# Mutating a nanobody against a carrier domain-containing protein

The target was a carrier domain-containing protein from Pseudomonadota.

Target sequence: MQHLEAVRNILGDVLNLGERKHTLTASSVLLGNIPELDSMAVVNVITALEEYFDFSVDDDEISAQTFETLGSLALFVEHKLSH

Starting nanobody, numbered sequentially along its chain: QVQLVETGGGLVQTGGSLRLSCKASGRLLSSLDFGWFRQAPGKERDFVAKITSVGGSTTYADSVKGRFTISRDNASNMVYLLMNNLKPEDTAVYYCAAGLSFFPDGGGPESYNYWGQGTQVTVSS

In silico complex, binder last:
Amino acid sequence: MQHLEAVRNILGDVLNLGERKHTLTASSVLLGNIPELDSMAVVNVITALEEYFDFSVDDDEISAQTFETLGSLALFVEHKLSH
Amino acid sequence: QVQLVETGGGLVQTGGSLRLSCKASGRLLSSLDFGWFRQAPGKERDFVAKITSVGGSTTYADSVKGRFTISRDNASNMVYLLMNNLKPEDTAVYYCAAGLSFFPDGGGPESYNYWGQGTQVTVSS
Repeated sequence: MQHLEAVRNILGDVLNLGERKHTLTASSVLLGNIPELDSMAVVNVITALEEYFDFSVDDDEISAQTFETLGSLALFVEHKLSH
Repeated sequence: QVQLVETGGGLVQTGGSLRLSCKASGRLLSSLDFGWFRQAPGKERDFVAKITSVGGSTTYADSVKGRFTISRDNASNMVYLLMNNLKPEDTAVYYCAAGLSFFPDGGGPESYNYWGQGTQVTVSS
């Protein structure tokens, strides 16, 4: 899965997870499992992804499924970069 | 981010009506659940009404059910609270609140991350 490491690091930075980011795998649940991931954090993560990967995210491209797991977020990034 | 601005508060007589408006601006607006809360002096912020994102499901506090109506206009990013048959106990500062529908909603203010500045509603006897 491309970009998994970069997405993990971005999540760790935006959410200020410190060493806890290293426990995250592709199957790790995000929504409802990480207290730091609230509505404001979701917007901040999207902004950080846009800046790091140099793409734009339209609001209608994002759903709860996008943030379900670290893997689903990484696949979203992979899809954006392929189109 | 998201910004919320309430308008429409004021002074109204018992039995009267008032419509509050909340203008939302920012990102992910179509994915927001919206709520109205109110706070009387010396009291906690109480739930009034909420409306979900797509689908527009509504929930009301028992004290306002049948008298208040929450609605939303996604084209203008406006949320409304129509308040009919107002009573002195409805006197409070009313707050518009929002949070992404991605998260479970417990019904209290802790479920909402974005807040307006509030608008005063005063119901005279």

All structures and binding effects here were computed, not measured, and may be mistaken.

## G99V/G108D

Replacing two glycines in the binder's CDR3 gave a predicted gain. Val99, like Gly99, only grazed target Ser39, and position 108 made no lasting contact before or after. The contacts did not explain the gain, although removing glycines can stiffen a loop. This mutant became the incumbent.

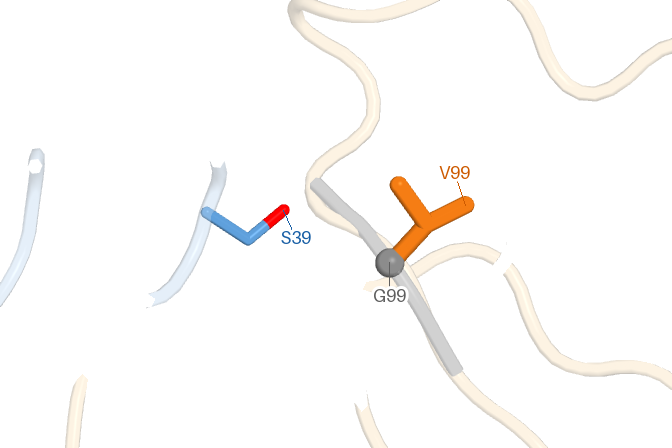
G99V beside target Ser39, with the old side chain gray, the new one orange and target residues blue. Only one of the repeated predictions is pictured each time, with dashes for its possible hydrogen bonds; the description keeps to bonds found in a majority of the models.

## R27E/L28H

This CDR1 mutant was predicted to bind far worse than the incumbent, and no reliable pose emerged. Binder Arg27 had formed salt bridges with target Glu50 and Asp59, while Leu28 had packed against Ile46, Asp59 and Ile62. Reversing a charge beside acidic residues and making a hydrophobic contact polar could both have hurt.

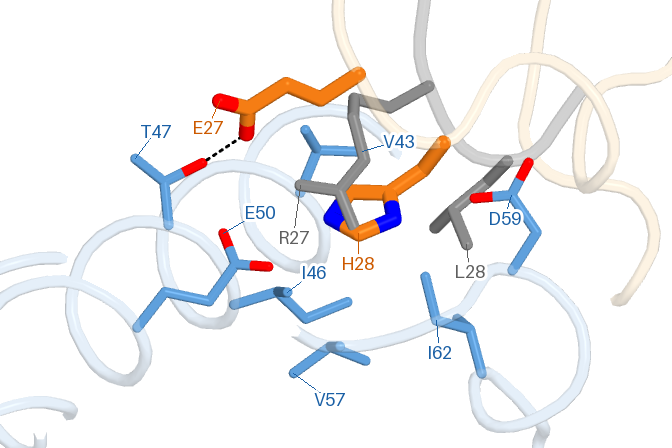
R27E/L28H with target Ile46, Glu50, Asp59 and Ile62.

## F102G/Y114L

These CDR3 mutations brought a large predicted loss and left the pose uncertain. Binder Phe102 had rested against target Leu31, Ile62, Ser63 and Ala64, and Tyr114 against Ser39 and Met40. Both aromatic rings were removed together, so their contributions could not be separated.

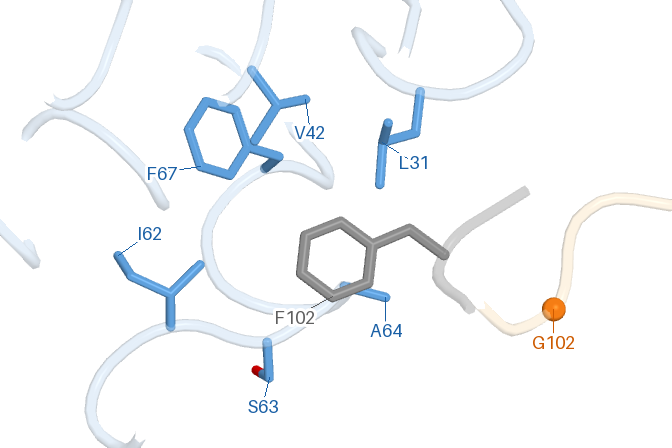
F102G laid onto the earlier design's pose, with target Leu31, Ile62, Ala64 and Phe67.

## F102M/F103V

The mutant was a much poorer predicted binder. Binder Met102 kept the partners of Phe102, but Val103 reached only target Asp38, whereas Phe103 had also covered Leu31, Leu37, Ser39 and Val42. Valine was probably too short for this patch, though Met102 and the loss of binder Leu28's contact with target Ile46 may have contributed.

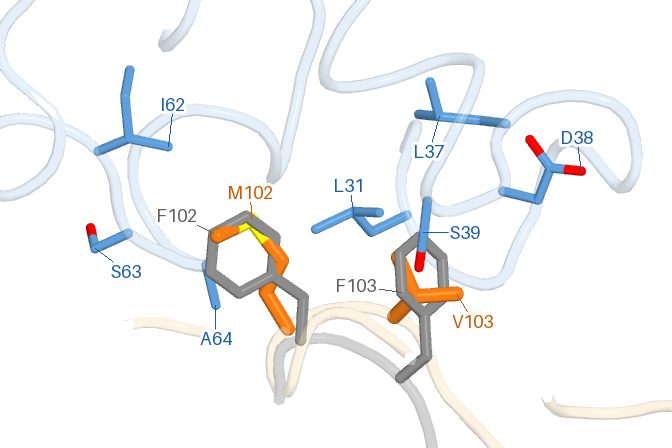
F102M/F103V with target Leu31, Leu37, Asp38 and Ile62.

## L29P/Y114N

Predicted binding fell sharply, and the mutant could not be placed with confidence. Binder Leu29 had hardly met target Asp59, but proline could have distorted CDR1. Asparagine at 114 meanwhile offered a small polar group where a ring had lain against target Met40.

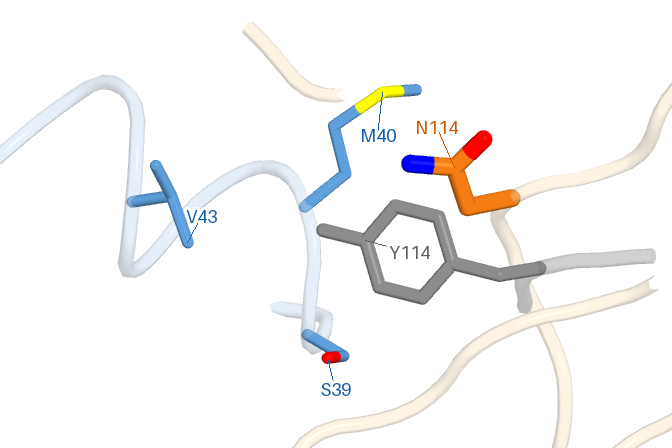
Y114N with target Ser39, Met40 and Val43.

## L28F/L29N

This mutant was expected to be a weaker binder. Binder Phe28 kept leucine's contacts and added target Val43, while Asn29 remained marginal. Nearby, binder Arg27 gained a hydrogen bond to target Thr47 but lost its salt bridge with Asp59. The extra packing did not yield a better design, perhaps because the loop had to adjust.

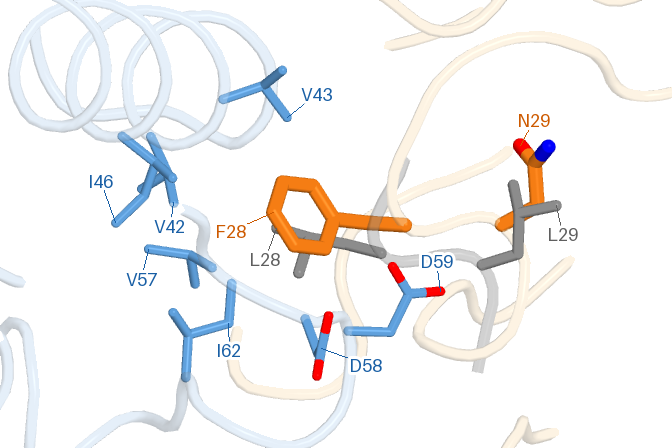
L28F/L29N with target Val43, Ile46, Asp59 and Ile62.

## N113D

With this single CDR3 mutation, the nanobody was predicted to bind better. Binder Asp113 preserved asparagine's hydrogen bonds to the backbone and side chain of target Ser39, and it also packed against Asp38 despite their like charges. A carboxylate may have accepted those hydrogen bonds strongly enough to outweigh the repulsion. The incumbent now carried G99V/G108D/N113D.

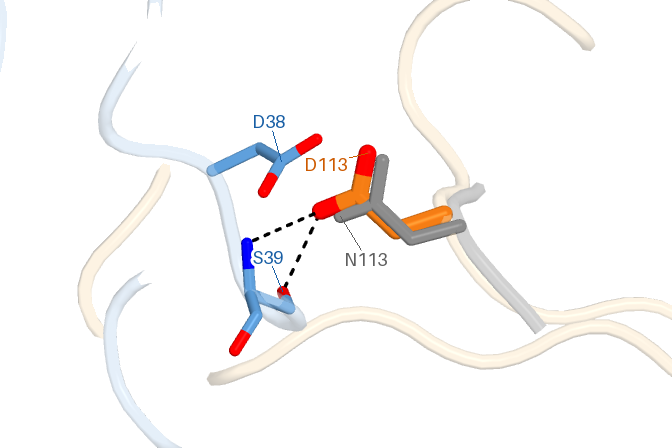
N113D with target Asp38 and Ser39.

## R27K/F103Q

A large predicted loss followed. Binder Lys27 kept the salt bridge with target Glu50 but lacked arginine's links to Asp59 and the Val57 backbone. Gln103 hydrogen-bonded to the backbone of target Leu37 and Asp38 but gave up the packing on Leu31, Leu37, Ser39 and Val42. Retaining a charge and adding polar bonds apparently could not replace the original fit.

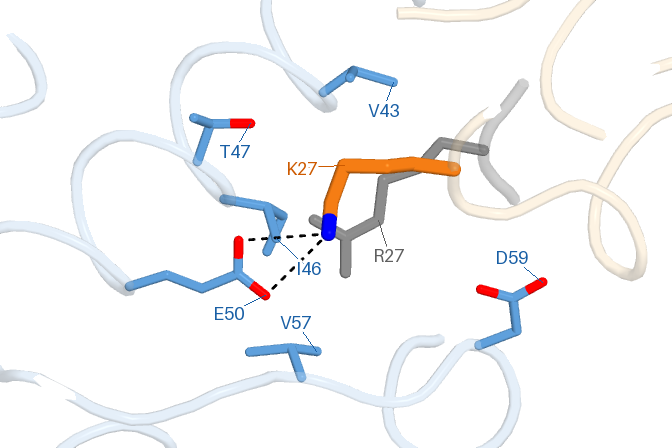
R27K with target Glu50, Val57 and Asp59.

## Y114I

This mutation alone made a far poorer predicted binder. Binder Ile114 still touched target Ser39 and Met40, but the framework residue Gln1 lost its packing on Met40 and Val43 and its hydrogen bond to the Met40 backbone. Tyrosine may therefore have helped to seat the nanobody's N-terminus, a role that new contacts from binder Leu28 and Asp113 did not offset.

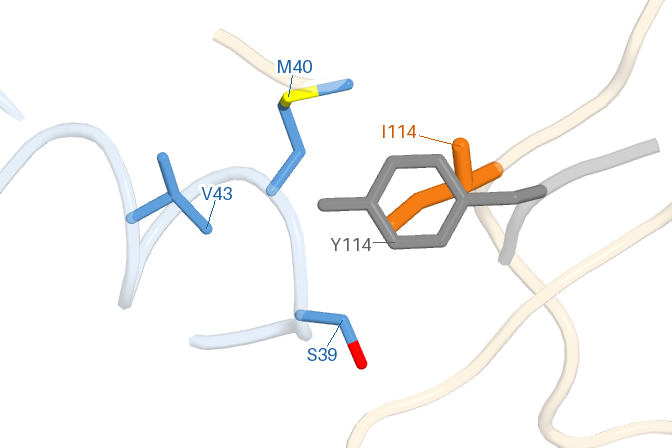
Y114I with target Ser39, Met40 and Val43.

## F103Y/D113N

The mutant was predicted to bind much worse. Binder Tyr103 added hydrogen bonds to the backbone of target Leu37 and Asp38 but lost Val42. Asn113 no longer bonded to the Ser39 backbone, and binder Gln1 let go of Met40. Because this mutant also undid an earlier predicted gain, the tyrosine hydroxyl could not be blamed alone.

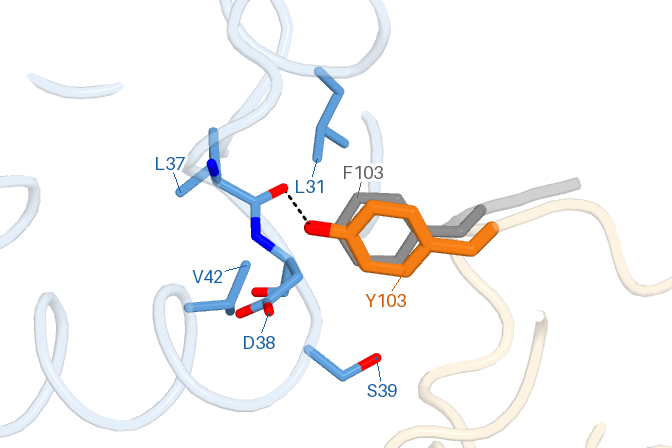
F103Y with target Leu31, Leu37, Asp38 and Val42.

## L29H/F103P

This pair was expected to be a far weaker binder and had no dependable pose. Binder Leu29 had been peripheral, whereas Phe103 had spanned target Leu31, Leu37 and Val42. Proline removed that aromatic surface and constrained the CDR3 backbone, making it the likelier cause.

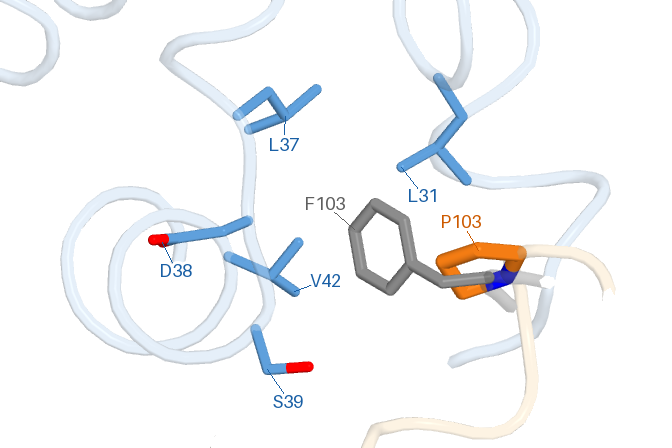
F103P with target Leu31, Leu37 and Val42.

## V99G/F102Q

The result was a steep predicted loss, with no convincing placement on the target. Restoring binder Gly99 reversed part of an earlier predicted gain, although Val99 had only brushed target Ser39. Gln102 substituted a polar amide for the ring beside target Leu31, Ile62 and Ala64, probably a poor match for those nonpolar side chains.

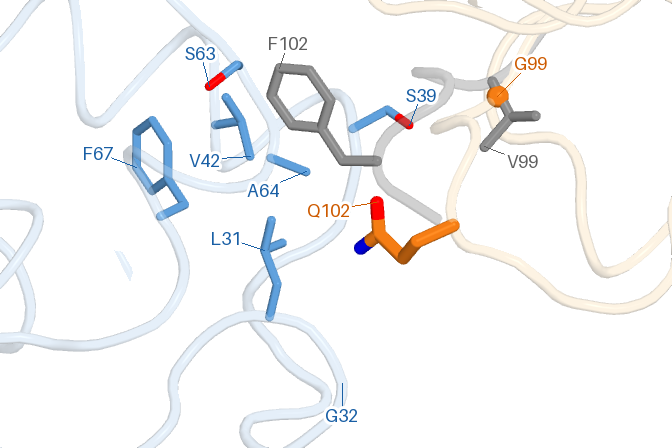
V99G/F102Q with target Leu31, Ser39, Ala64 and Phe67.

## F102S

Serine at 102 was enough for a large predicted loss, and the pose became uncertain. This mutant isolated the importance of binder Phe102. A small polar side chain presumably could not cover the surface formed by target Leu31, Ile62, Ser63 and Ala64.

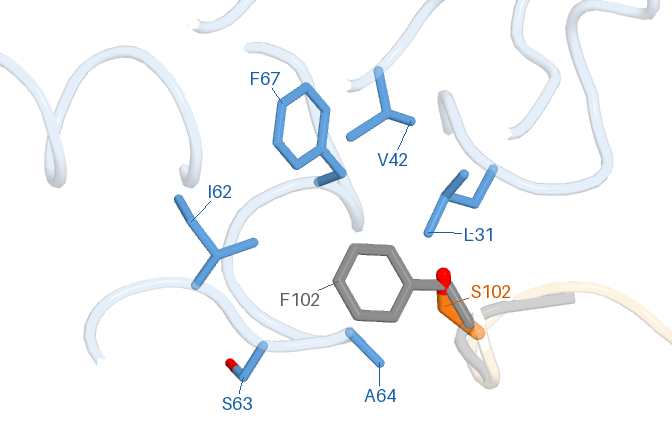
F102S with target Leu31, Ile62, Ser63 and Ala64.

## S31L/S101D

This mutant was a better predicted binder. In CDR1, the binder's new Leu31 packed against target Ile62, which serine had only skimmed; position 101 in CDR3 still had no stable contact. Binder Ser30 gained a hydrogen bond to target Asp59 as Arg27 and Leu28 lost their polar links to it, and Phe102 reached target Phe67. Fuller hydrophobic coverage was a plausible explanation, but neither mutation was tested alone. Both joined the incumbent.

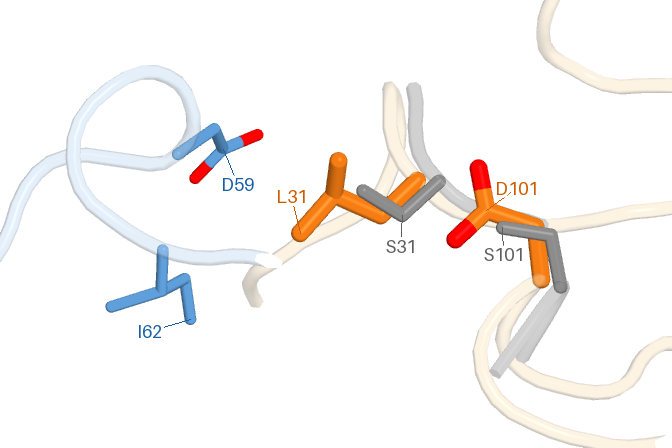
S31L/S101D with target Asp59 and Ile62.

## D113Q/Y114V

The mutant was predicted to bind worse. Binder Gln113 kept the hydrogen bonds to target Ser39 and removed the like charge beside Asp38, while Val114 touched only Met40. As with Y114I, binder Gln1 lost its hold on target Met40 and Val43, although Val2 now met Met40. This again suggested a supporting role for tyrosine, without separating it from the change at 113.

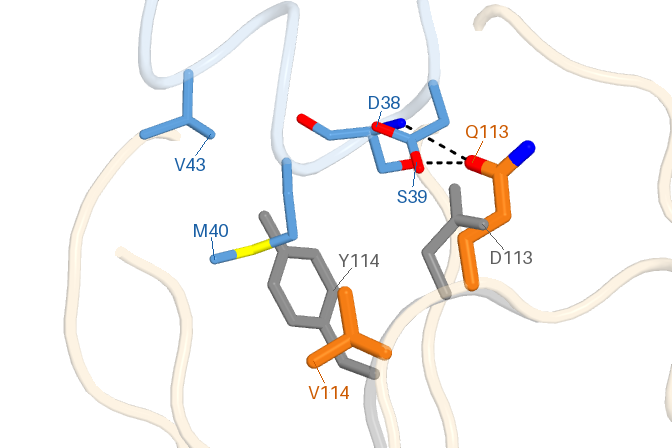
D113Q/Y114V with target Asp38, Ser39, Met40 and Val43.

## L28Y/F102Q

These mutations produced a large predicted loss and no trustworthy pose. Binder Phe102 had contacted target Leu31, Val42, Ile62, Ser63, Ala64 and Phe67, and glutamine probably suited that largely nonpolar site poorly. Tyr28 added bulk where leucine had fitted against target Ile46 and Ile62, but its own effect remained unknown.

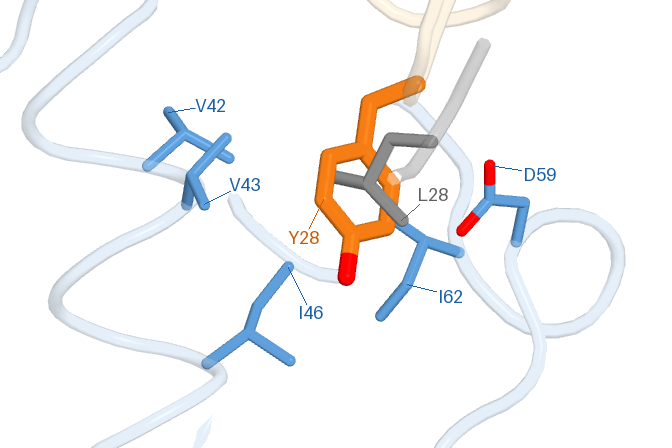
L28Y with target Ile46, Asp59 and Ile62.

## The final design

The best design was S31L/G99V/S101D/G108D/N113D. It had a confidently modelled interface and was expected to be a far stronger binder than the starting nanobody.

Final sequence: QVQLVETGGGLVQTGGSLRLSCKASGRLLSLLDFGWFRQAPGKERDFVAKITSVGGSTTYADSVKGRFTISRDNASNMVYLLMNNLKPEDTAVYYCAAVLDFFPDGGDPESYDYWGQGTQVTVSS

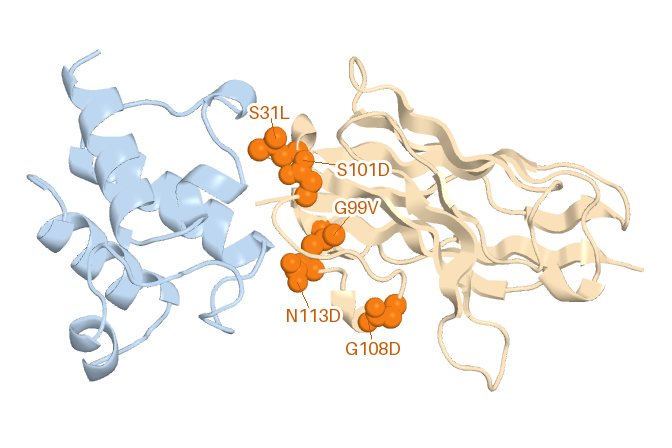
The final complex, with the target pale blue, the binder pale orange and the mutated side chains as orange spheres.

## What the target wants from a binder

The predictions favored large hydrophobic side chains at the tip of CDR3: Phe102 against target Leu31, Val42, Ile62 and Phe67, and Phe103 against Leu31, Leu37 and Val42. They also favored Asp113 hydrogen-bonding to target Ser39 and Tyr114 lying on Met40, with binder Gln1 alongside. The evidence was clearest for 102, 113 and 114, each of which was changed alone.

In CDR1, the preferred arrangement had Arg27 reaching target Glu50 and the Val57 backbone, with binder Leu28 and Leu31 against target Ile62. Binder Leu100 packed on target Ser39 and Val42 but was never varied.

The predictions argued against small or polar residues at 102 and 103, against giving up Tyr114 and, less directly, against an acid at 27 or prolines in the contacting loops. The predicted gains came from mutants that kept the aromatic residues and changed the positions around them.